# Fitting a minibinder to a helical surface of a bacterial regulator

A phenylalanine flanked by glutamates marks this site on a transcriptional regulator from Gammaproteobacteria. The binder was a 64-residue helical miniprotein. All structures and binding outcomes were computed, and none was checked by experiment.

Target sequence: MTVAAFKDTCYSFALAAQPYLYIADQHHYEETLQLIENLLEEADDSKNNPINAVIELLSQAVETYENNDKELVEFENYAMAQSSDLTVLRVLMDQHALGTADLPEIGSKSMVSRVLSGQRSLNKNHIKALSERFNLDPALFF

Starting binder: MFIKIKKEEDIYKALEEVKNNKDDMLELYKMVRIYIRIAKRKGELTEEILKLYIIVYIAYKILS

Predicted structure:
Amino acid sequence: MTVAAFKDTCYSFALAAQPYLYIADQHHYEETLQLIENLLEEADDSKNNPINAVIELLSQAVETYENNDKELVEFENYAMAQSSDLTVLRVLMDQHALGTADLPEIGSKSMVSRVLSGQRSLNKNHIKALSERFNLDPALFF
Amino acid sequence: MFIKIKKEEDIYKALEEVKNNKDDMLELYKMVRIYIRIAKRKGELTEEILKLYIIVYIAYKILS
């Protein structure tokens, strides 16, 4: 393929792709989601599949559209309302490979186990200490 | 790394693979958001998929 021929391909792509790369309405948003789904299902799992770059471009366009929409904020608020302080604790433990004996901020192995089972609650001092140890926003627990 | 999420199992595998890598976790979070939106559009959004989204979201926020 020559550079001149590739330039023509670039222009043809841009004309066809513009409403899906720069999403301006709900119709094209929905079509872009359908296109991403189709590409994900049809593409092999090869790490070097050239269609992966197209999936990434379309995914970014969808994210940009969603970030300009109040519905994204409402969905994130809904997701946080479904979480709990125990969800945050369990994710922390998984990320850092911590067992019940590795959380002196909460107490003994027995106390941590009771917190994880829901028999005891995390208190403000636990949350403060965990937030300081892991450098995270205490608001995540609430 | 490039993360493809086509089914629920892919989220579990990706969570284990990305661990504490901030850039990979951001990529996972973005791809799970796409998966969730596709599932919601198709009427296939389950409580289990929502729980996975919440886990991925919190994991990303912890690394942020």

Initially, the binder's N-terminal loop lay against target Leu40 and Asp45. Its helix 2 met that phenylalanine, Phe75, and the target's glutamates, while helix 3 covered target Met80, Val88 and Val91.

## Helix 2 and the chain ends

The first candidate, Phe2→Ser + Ile38→Asn + Lys42→Gly + Ile62→Phe, was predicted to bind more weakly than the start. Binder Phe2 had rested on target Ile55, Ile38 on Leu33, and Ile62 among Val91, Leu92 and Leu136, while Lys42 paired with Glu37. No reliable bound structure emerged, so lost packing, lost charge and crowding were all possible causes.

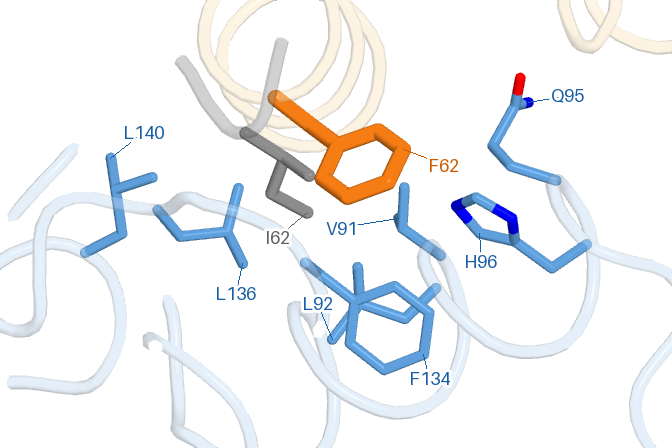
Binder Ile62→Phe near target Val91, Leu92 and Leu136, with the old side chain gray, the new one orange and target residues blue. These views use one predicted model apiece and draw its polar contacts as dashes; the text follows the consensus of the predictions, so the two can differ.

Making Tyr29→Leu + Arg33→Lys left predicted binding about level, and the starting design stayed. Binder Leu29 lost the tyrosine's hydrogen bond to target Glu76. Lys33 formed a salt bridge there instead of arginine's bridges to Glu63 and Glu66. Keeping a positive charge among these glutamates may have been enough.

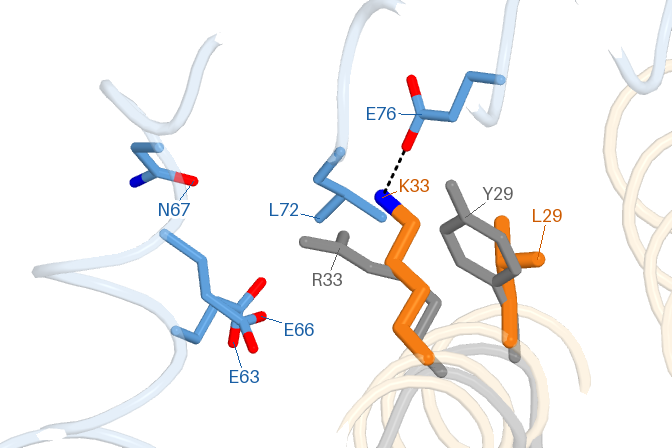
Binder Arg33→Lys and Tyr29→Leu near target Glu63, Glu66 and Glu76.

With Tyr29→Phe + Ile36→Gln + Ile38→Val, the binder appeared to match the start in predicted affinity and was not kept. The mutations removed the hydroxyl that bonded target Glu76, made a contact with Phe75 polar, and shortened one with Leu33. The new placement was too uncertain to explain the tie.

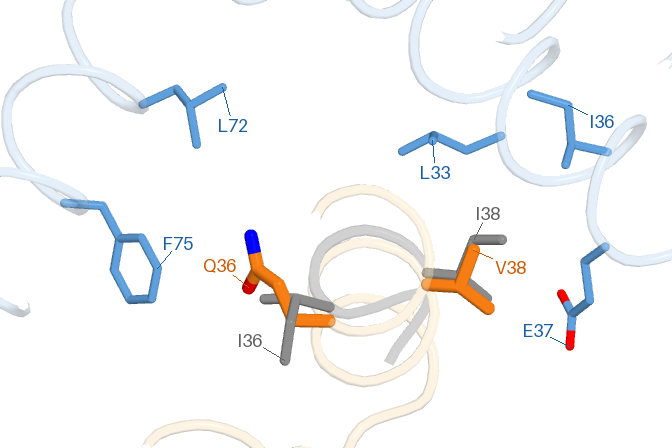
Binder Ile38→Val and Ile36→Gln near target Leu33, Glu37 and Phe75.

## The N-terminal loop and the acidic patch

The Lys6→Arg + Glu27→Tyr + Met31→Gln + Ile58→Thr variant was the stronger binder in the prediction and became the best design so far. Binder Arg6 kept the salt bridge to target Asp45, and its broader charged group added hydrogen bonds to the backbone of Leu40 and Ala43. Tyr27 removed a negative charge beside target Glu56. Gln31 made little contact, and Thr58 retained isoleucine's partners. Better bonding and less repulsion were both plausible, though neither was isolated.

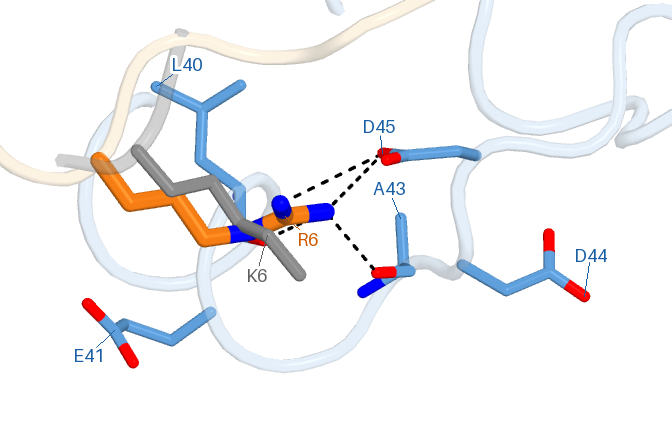
Binder Lys6→Arg beside target Leu40, Ala43 and Asp45.

Introducing Arg37→Glu + Ala59→Pro sent predicted binding down sharply. Binder Arg37 had lain across target Leu33 and Phe75 and paired with Glu66 and Glu76, which a glutamate would probably repel. Proline could have distorted helix 3 where Ala59's backbone bonded target Gln95. With no dependable complex to inspect, both remained suspects.

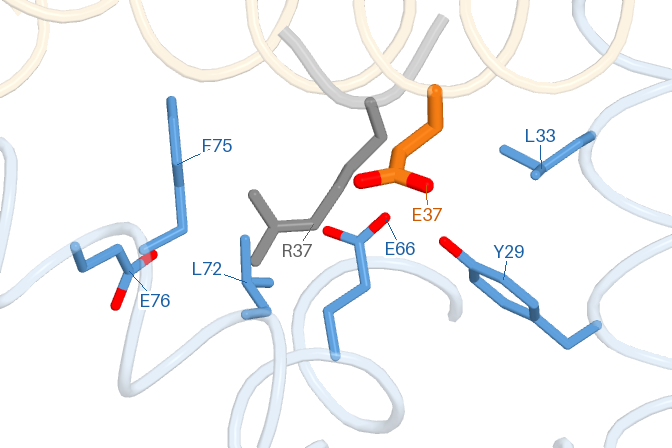
Binder Arg37→Glu near target Leu33, Glu66, Phe75 and Glu76.

Carrying Tyr29→His + Arg33→Ala + Arg37→Ala + Ile38→Thr, the next candidate was predicted to underperform the best design so far. The alanines removed the binder's salt bridges to target Glu63, Glu66 and Glu76, while the other mutations altered contacts with Glu76 and Leu33. Lost charge pairing was a reasonable guess, but the binder could not be placed reliably.

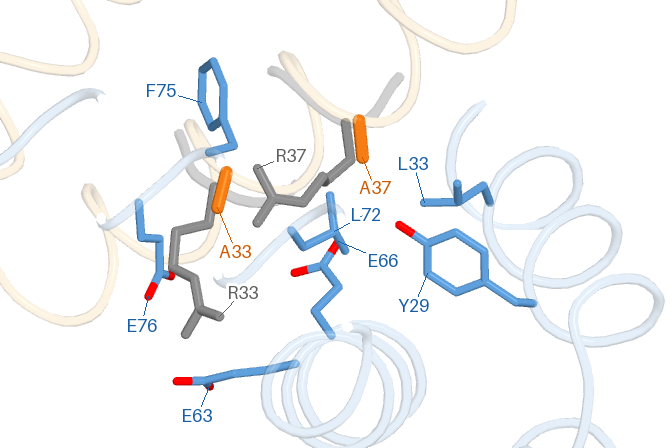
Binder Arg37→Ala and Arg33→Ala near target Glu63, Glu66 and Glu76.

The Tyr27→Asn + Arg33→His candidate came out as a weaker binder in the model. Binder Asn27 lost the tyrosine's faint contact with target Glu56. His33, shorter than arginine and mostly uncharged, leaned on target Leu72 and formed no salt bridges. New bridges from binder Lys40 and Arg41 to target Glu71 apparently did not compensate.

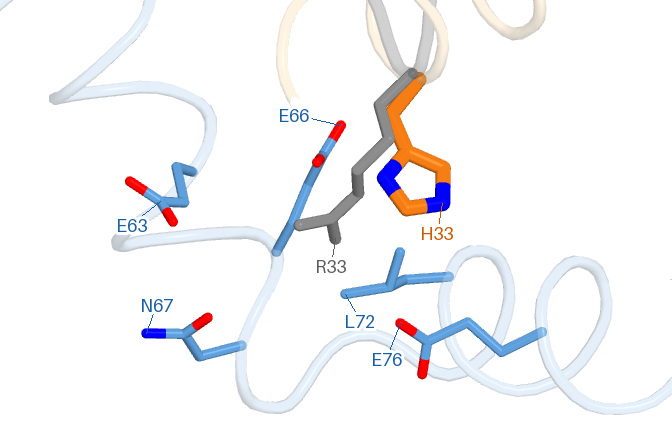
Binder Arg33→His near target Glu63, Glu66, Leu72 and Glu76.

## Packing along helices 2 and 3

Making Phe2→Gln + Thr58→Gln lowered predicted binding. Binder Gln2 still touched target Lys47, as phenylalanine had. Gln58, however, gave up threonine's fit against target Thr87, Val88 and Val91 and only grazed the surface around Met80. A long polar side chain may have suited that spot poorly, though the mutations were not separated.

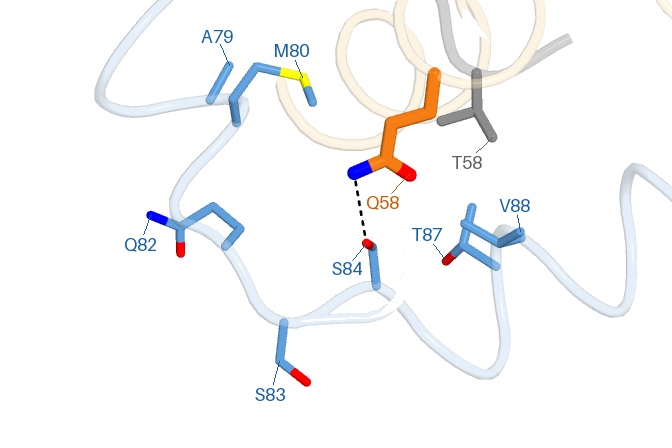
Binder Thr58→Gln near target Met80, Thr87 and Val88.

With Leu45→Ile alone, the binder was expected to fall short of the best design so far. Binder Leu45 had reached from a loop to target Phe75. Isoleucine is just as hydrophobic but branches nearer the backbone, so shape may have mattered. The modelled complex was too uncertain to confirm this.

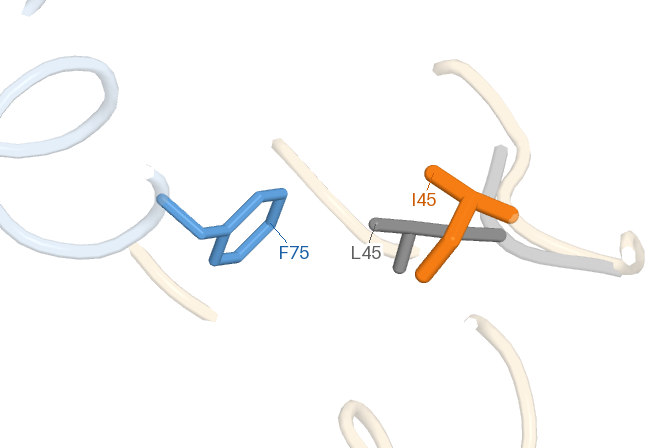
Binder Leu45→Ile beside target Phe75.

The Lys30→Tyr variant was the weaker binder by prediction. Binder Lys30 had only brushed target Gln60 and Glu63, whereas the tyrosine settled against Glu63. Elsewhere, binder Lys40 lost contact with target Phe75. The bulky ring may have shifted helix 2, although the contacts offered no firm explanation.

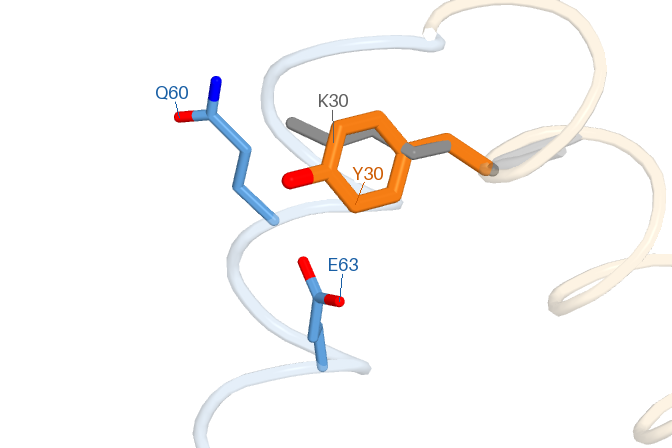
Binder Lys30→Tyr beside target Gln60 and Glu63.

## The binder's basic side chains

Introducing Arg6→Phe + Lys42→Ala reduced computed binding. Binder Phe6 still lay on target Leu40 and Glu41 but could not supply arginine's hydrogen bonds or its bridge to Asp45. Ala42 lost the bridge to target Glu37. Binder Lys4 took over bonding to the target backbone, but the missing charge pairs probably mattered more.

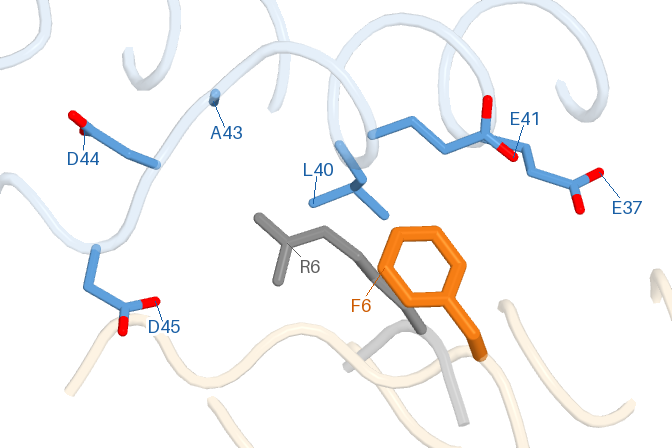
Binder Arg6→Phe near target Leu40, Glu41 and Asp45.

With Phe2→Tyr + Lys30→Gly + Arg41→Ala, the binder appeared to trail the best design so far in predicted affinity. Binder Arg41 had bonded target Gln34 and paired with Glu37, which alanine cannot do. Glycine might have loosened helix 2, and Tyr2 added a hydroxyl to the ring that had touched target Lys47. No trustworthy structure distinguished these effects.

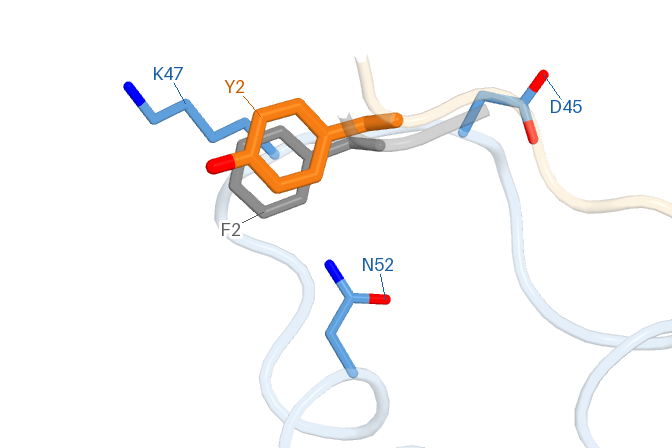
Binder Phe2→Tyr near target Asp45, Lys47 and Asn52.

The Arg6→Lys + Lys40→Ile candidate was also modelled as a weaker binder. Binder Lys6 kept the backbone hydrogen bonds and the bridge to target Asp45, losing only contact with Glu41. Ile40 touched target Phe75 as lysine had, while binder Arg37 lost its bridge to Glu76. These modest changes did not clearly explain the decline.

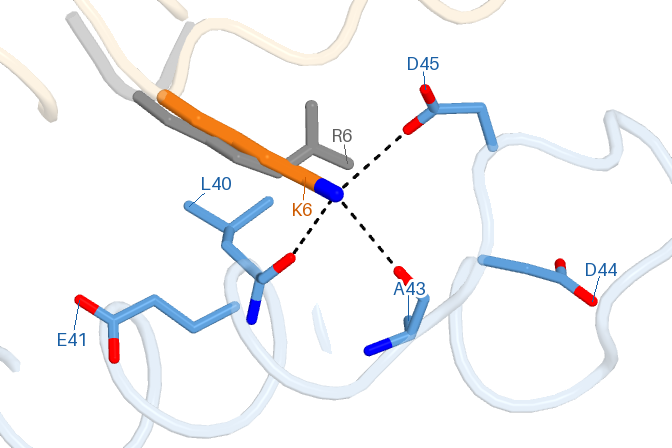
Binder Arg6→Lys beside target Leu40, Glu41, Ala43 and Asp45.

Making Arg33→Ile by itself brought predicted binding down. Like histidine earlier, binder Ile33 rested on target Leu72 and abandoned the bridges to Glu63, Glu66 and Glu76. Binder Arg37 and Tyr53 also lost their polar links to Glu76. Together with the tie when lysine was present, this suggested that position 33 needed a long, positively charged side chain.

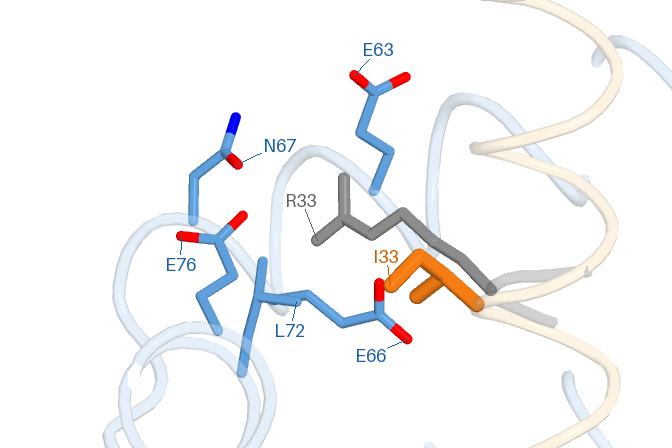
Binder Arg33→Ile near target Glu63, Glu66, Leu72 and Glu76.

## The face of helix 2 and the Gln95 edge

With Lys30→Leu, the binder was predicted to outbind the best design so far, and replaced it. Where lysine had made only glancing contact, binder Leu30 packed against target Ser59 and Glu63. Binder Tyr29 gained a hydrogen bond to Glu63 as Arg33 lost its bridge there. Tyrosine at position 30 had also reached Glu63, so leucine's more compact shape was probably the advantage.

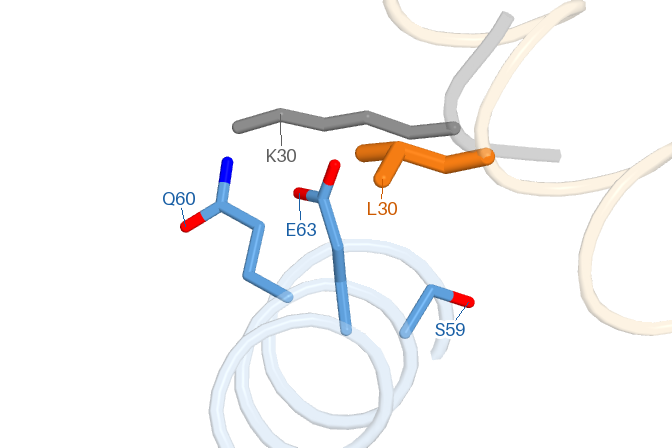
Binder Lys30→Leu beside target Ser59, Gln60 and Glu63.

The Val18→Ala + Ile34→Val + Lys40→Gln variant was a stronger binder in the calculation and was carried forward. Binder position 18 made no lasting target contact either way. Val34 kept target Leu33, Ile36 and Ser59 but lost Val62, and Gln40 only skimmed Phe75. Binder Arg37 gained packing on target Leu72, as did Ile54 on Met80. Smaller side chains may have let the helices reseat, but the direct contacts did not explain the gain.

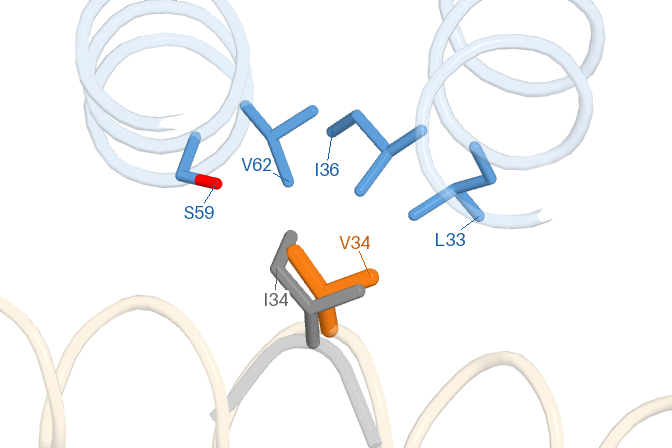
Binder Ile34→Val near target Leu33, Ile36, Ser59 and Val62.

Introducing Leu30→Phe + Arg41→His + Ile55→Glu + Ala59→Phe cut predicted binding steeply. Large rings replaced binder Leu30, against target Ser59 and Glu63, and Ala59, beside Gln95. Glu55 brought a charge near target Val91, while His41 replaced an arginine that by then made little contact. Crowding or a buried charge could have been responsible, but no credible bound arrangement emerged.

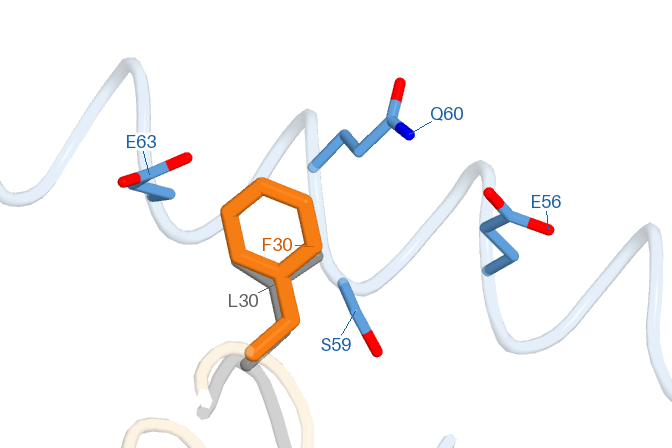
Binder Leu30→Phe near target Ser59, Gln60 and Glu63.

With Asn20→His + Ile36→Val, the binder was predicted to surpass the best design so far, and both mutations were kept. Binder His20 preserved asparagine's packing and hydrogen bond to the backbone of target Gln95, and Val36 stayed on Phe75. The gains lay elsewhere: binder Phe2 formed a backbone hydrogen bond with target Asp45, and Arg41 paired with Glu30. Any benefit was therefore probably indirect, and neither mutation could be credited alone.

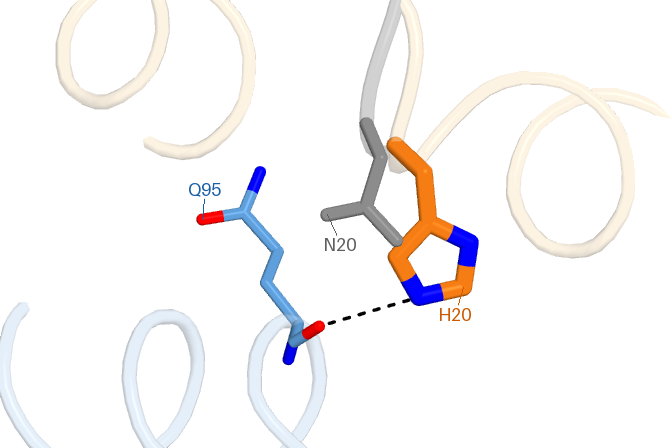
Binder Asn20→His beside target Gln95.

## What the target wants from a binder

That candidate was the best overall, with a confidently modelled interface and far stronger predicted binding than the start. It carried Lys6→Arg + Val18→Ala + Asn20→His + Glu27→Tyr + Lys30→Leu + Met31→Gln + Ile34→Val + Ile36→Val + Lys40→Gln + Ile58→Thr.

Final binder: MFIKIRKEEDIYKALEEAKHNKDDMLYLYLQVRVYVRIAQRKGELTEEILKLYIIVYTAYKILS

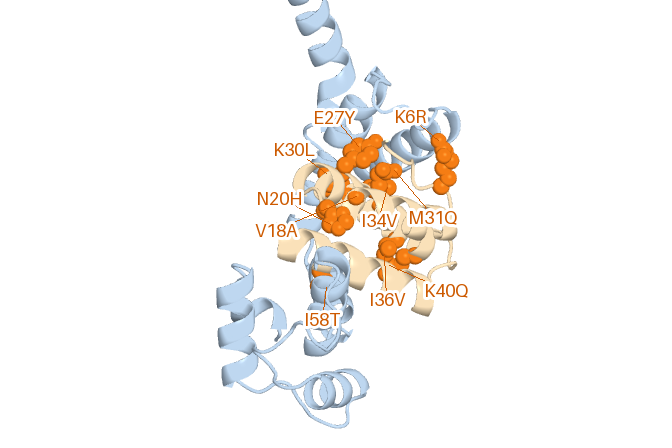
The final complex, with the target pale blue, the binder pale orange and side chains that differ from the start as orange spheres.

The predictions favored long, positive side chains facing the target's acidic residues: binder Arg6 at Asp45, Arg33 and Arg37 around Glu66 and Glu76, and Arg41 and Lys42 at Glu30 and Glu37. Position 33 had the clearest support, since the others changed only in combinations.

Between these charges, the models favored compact aliphatic packing. Single mutations supported binder Leu30 against target Ser59 and Glu63, and Leu45 against Phe75. The favored design also placed Val34 on target Ile36, Val36 on Phe75, Thr58 on Val88 and Val91, and Ile62 among Val91, Leu92 and Leu136. Binder His20 and Ala59 hydrogen-bonded to target Gln95.

The predictions argued against an uncharged residue at binder position 33, an aromatic ring at 30 and isoleucine at 45. More tentatively, they discouraged acidic residues facing the glutamates, glutamine at 58, and proline or a bulky ring at 59.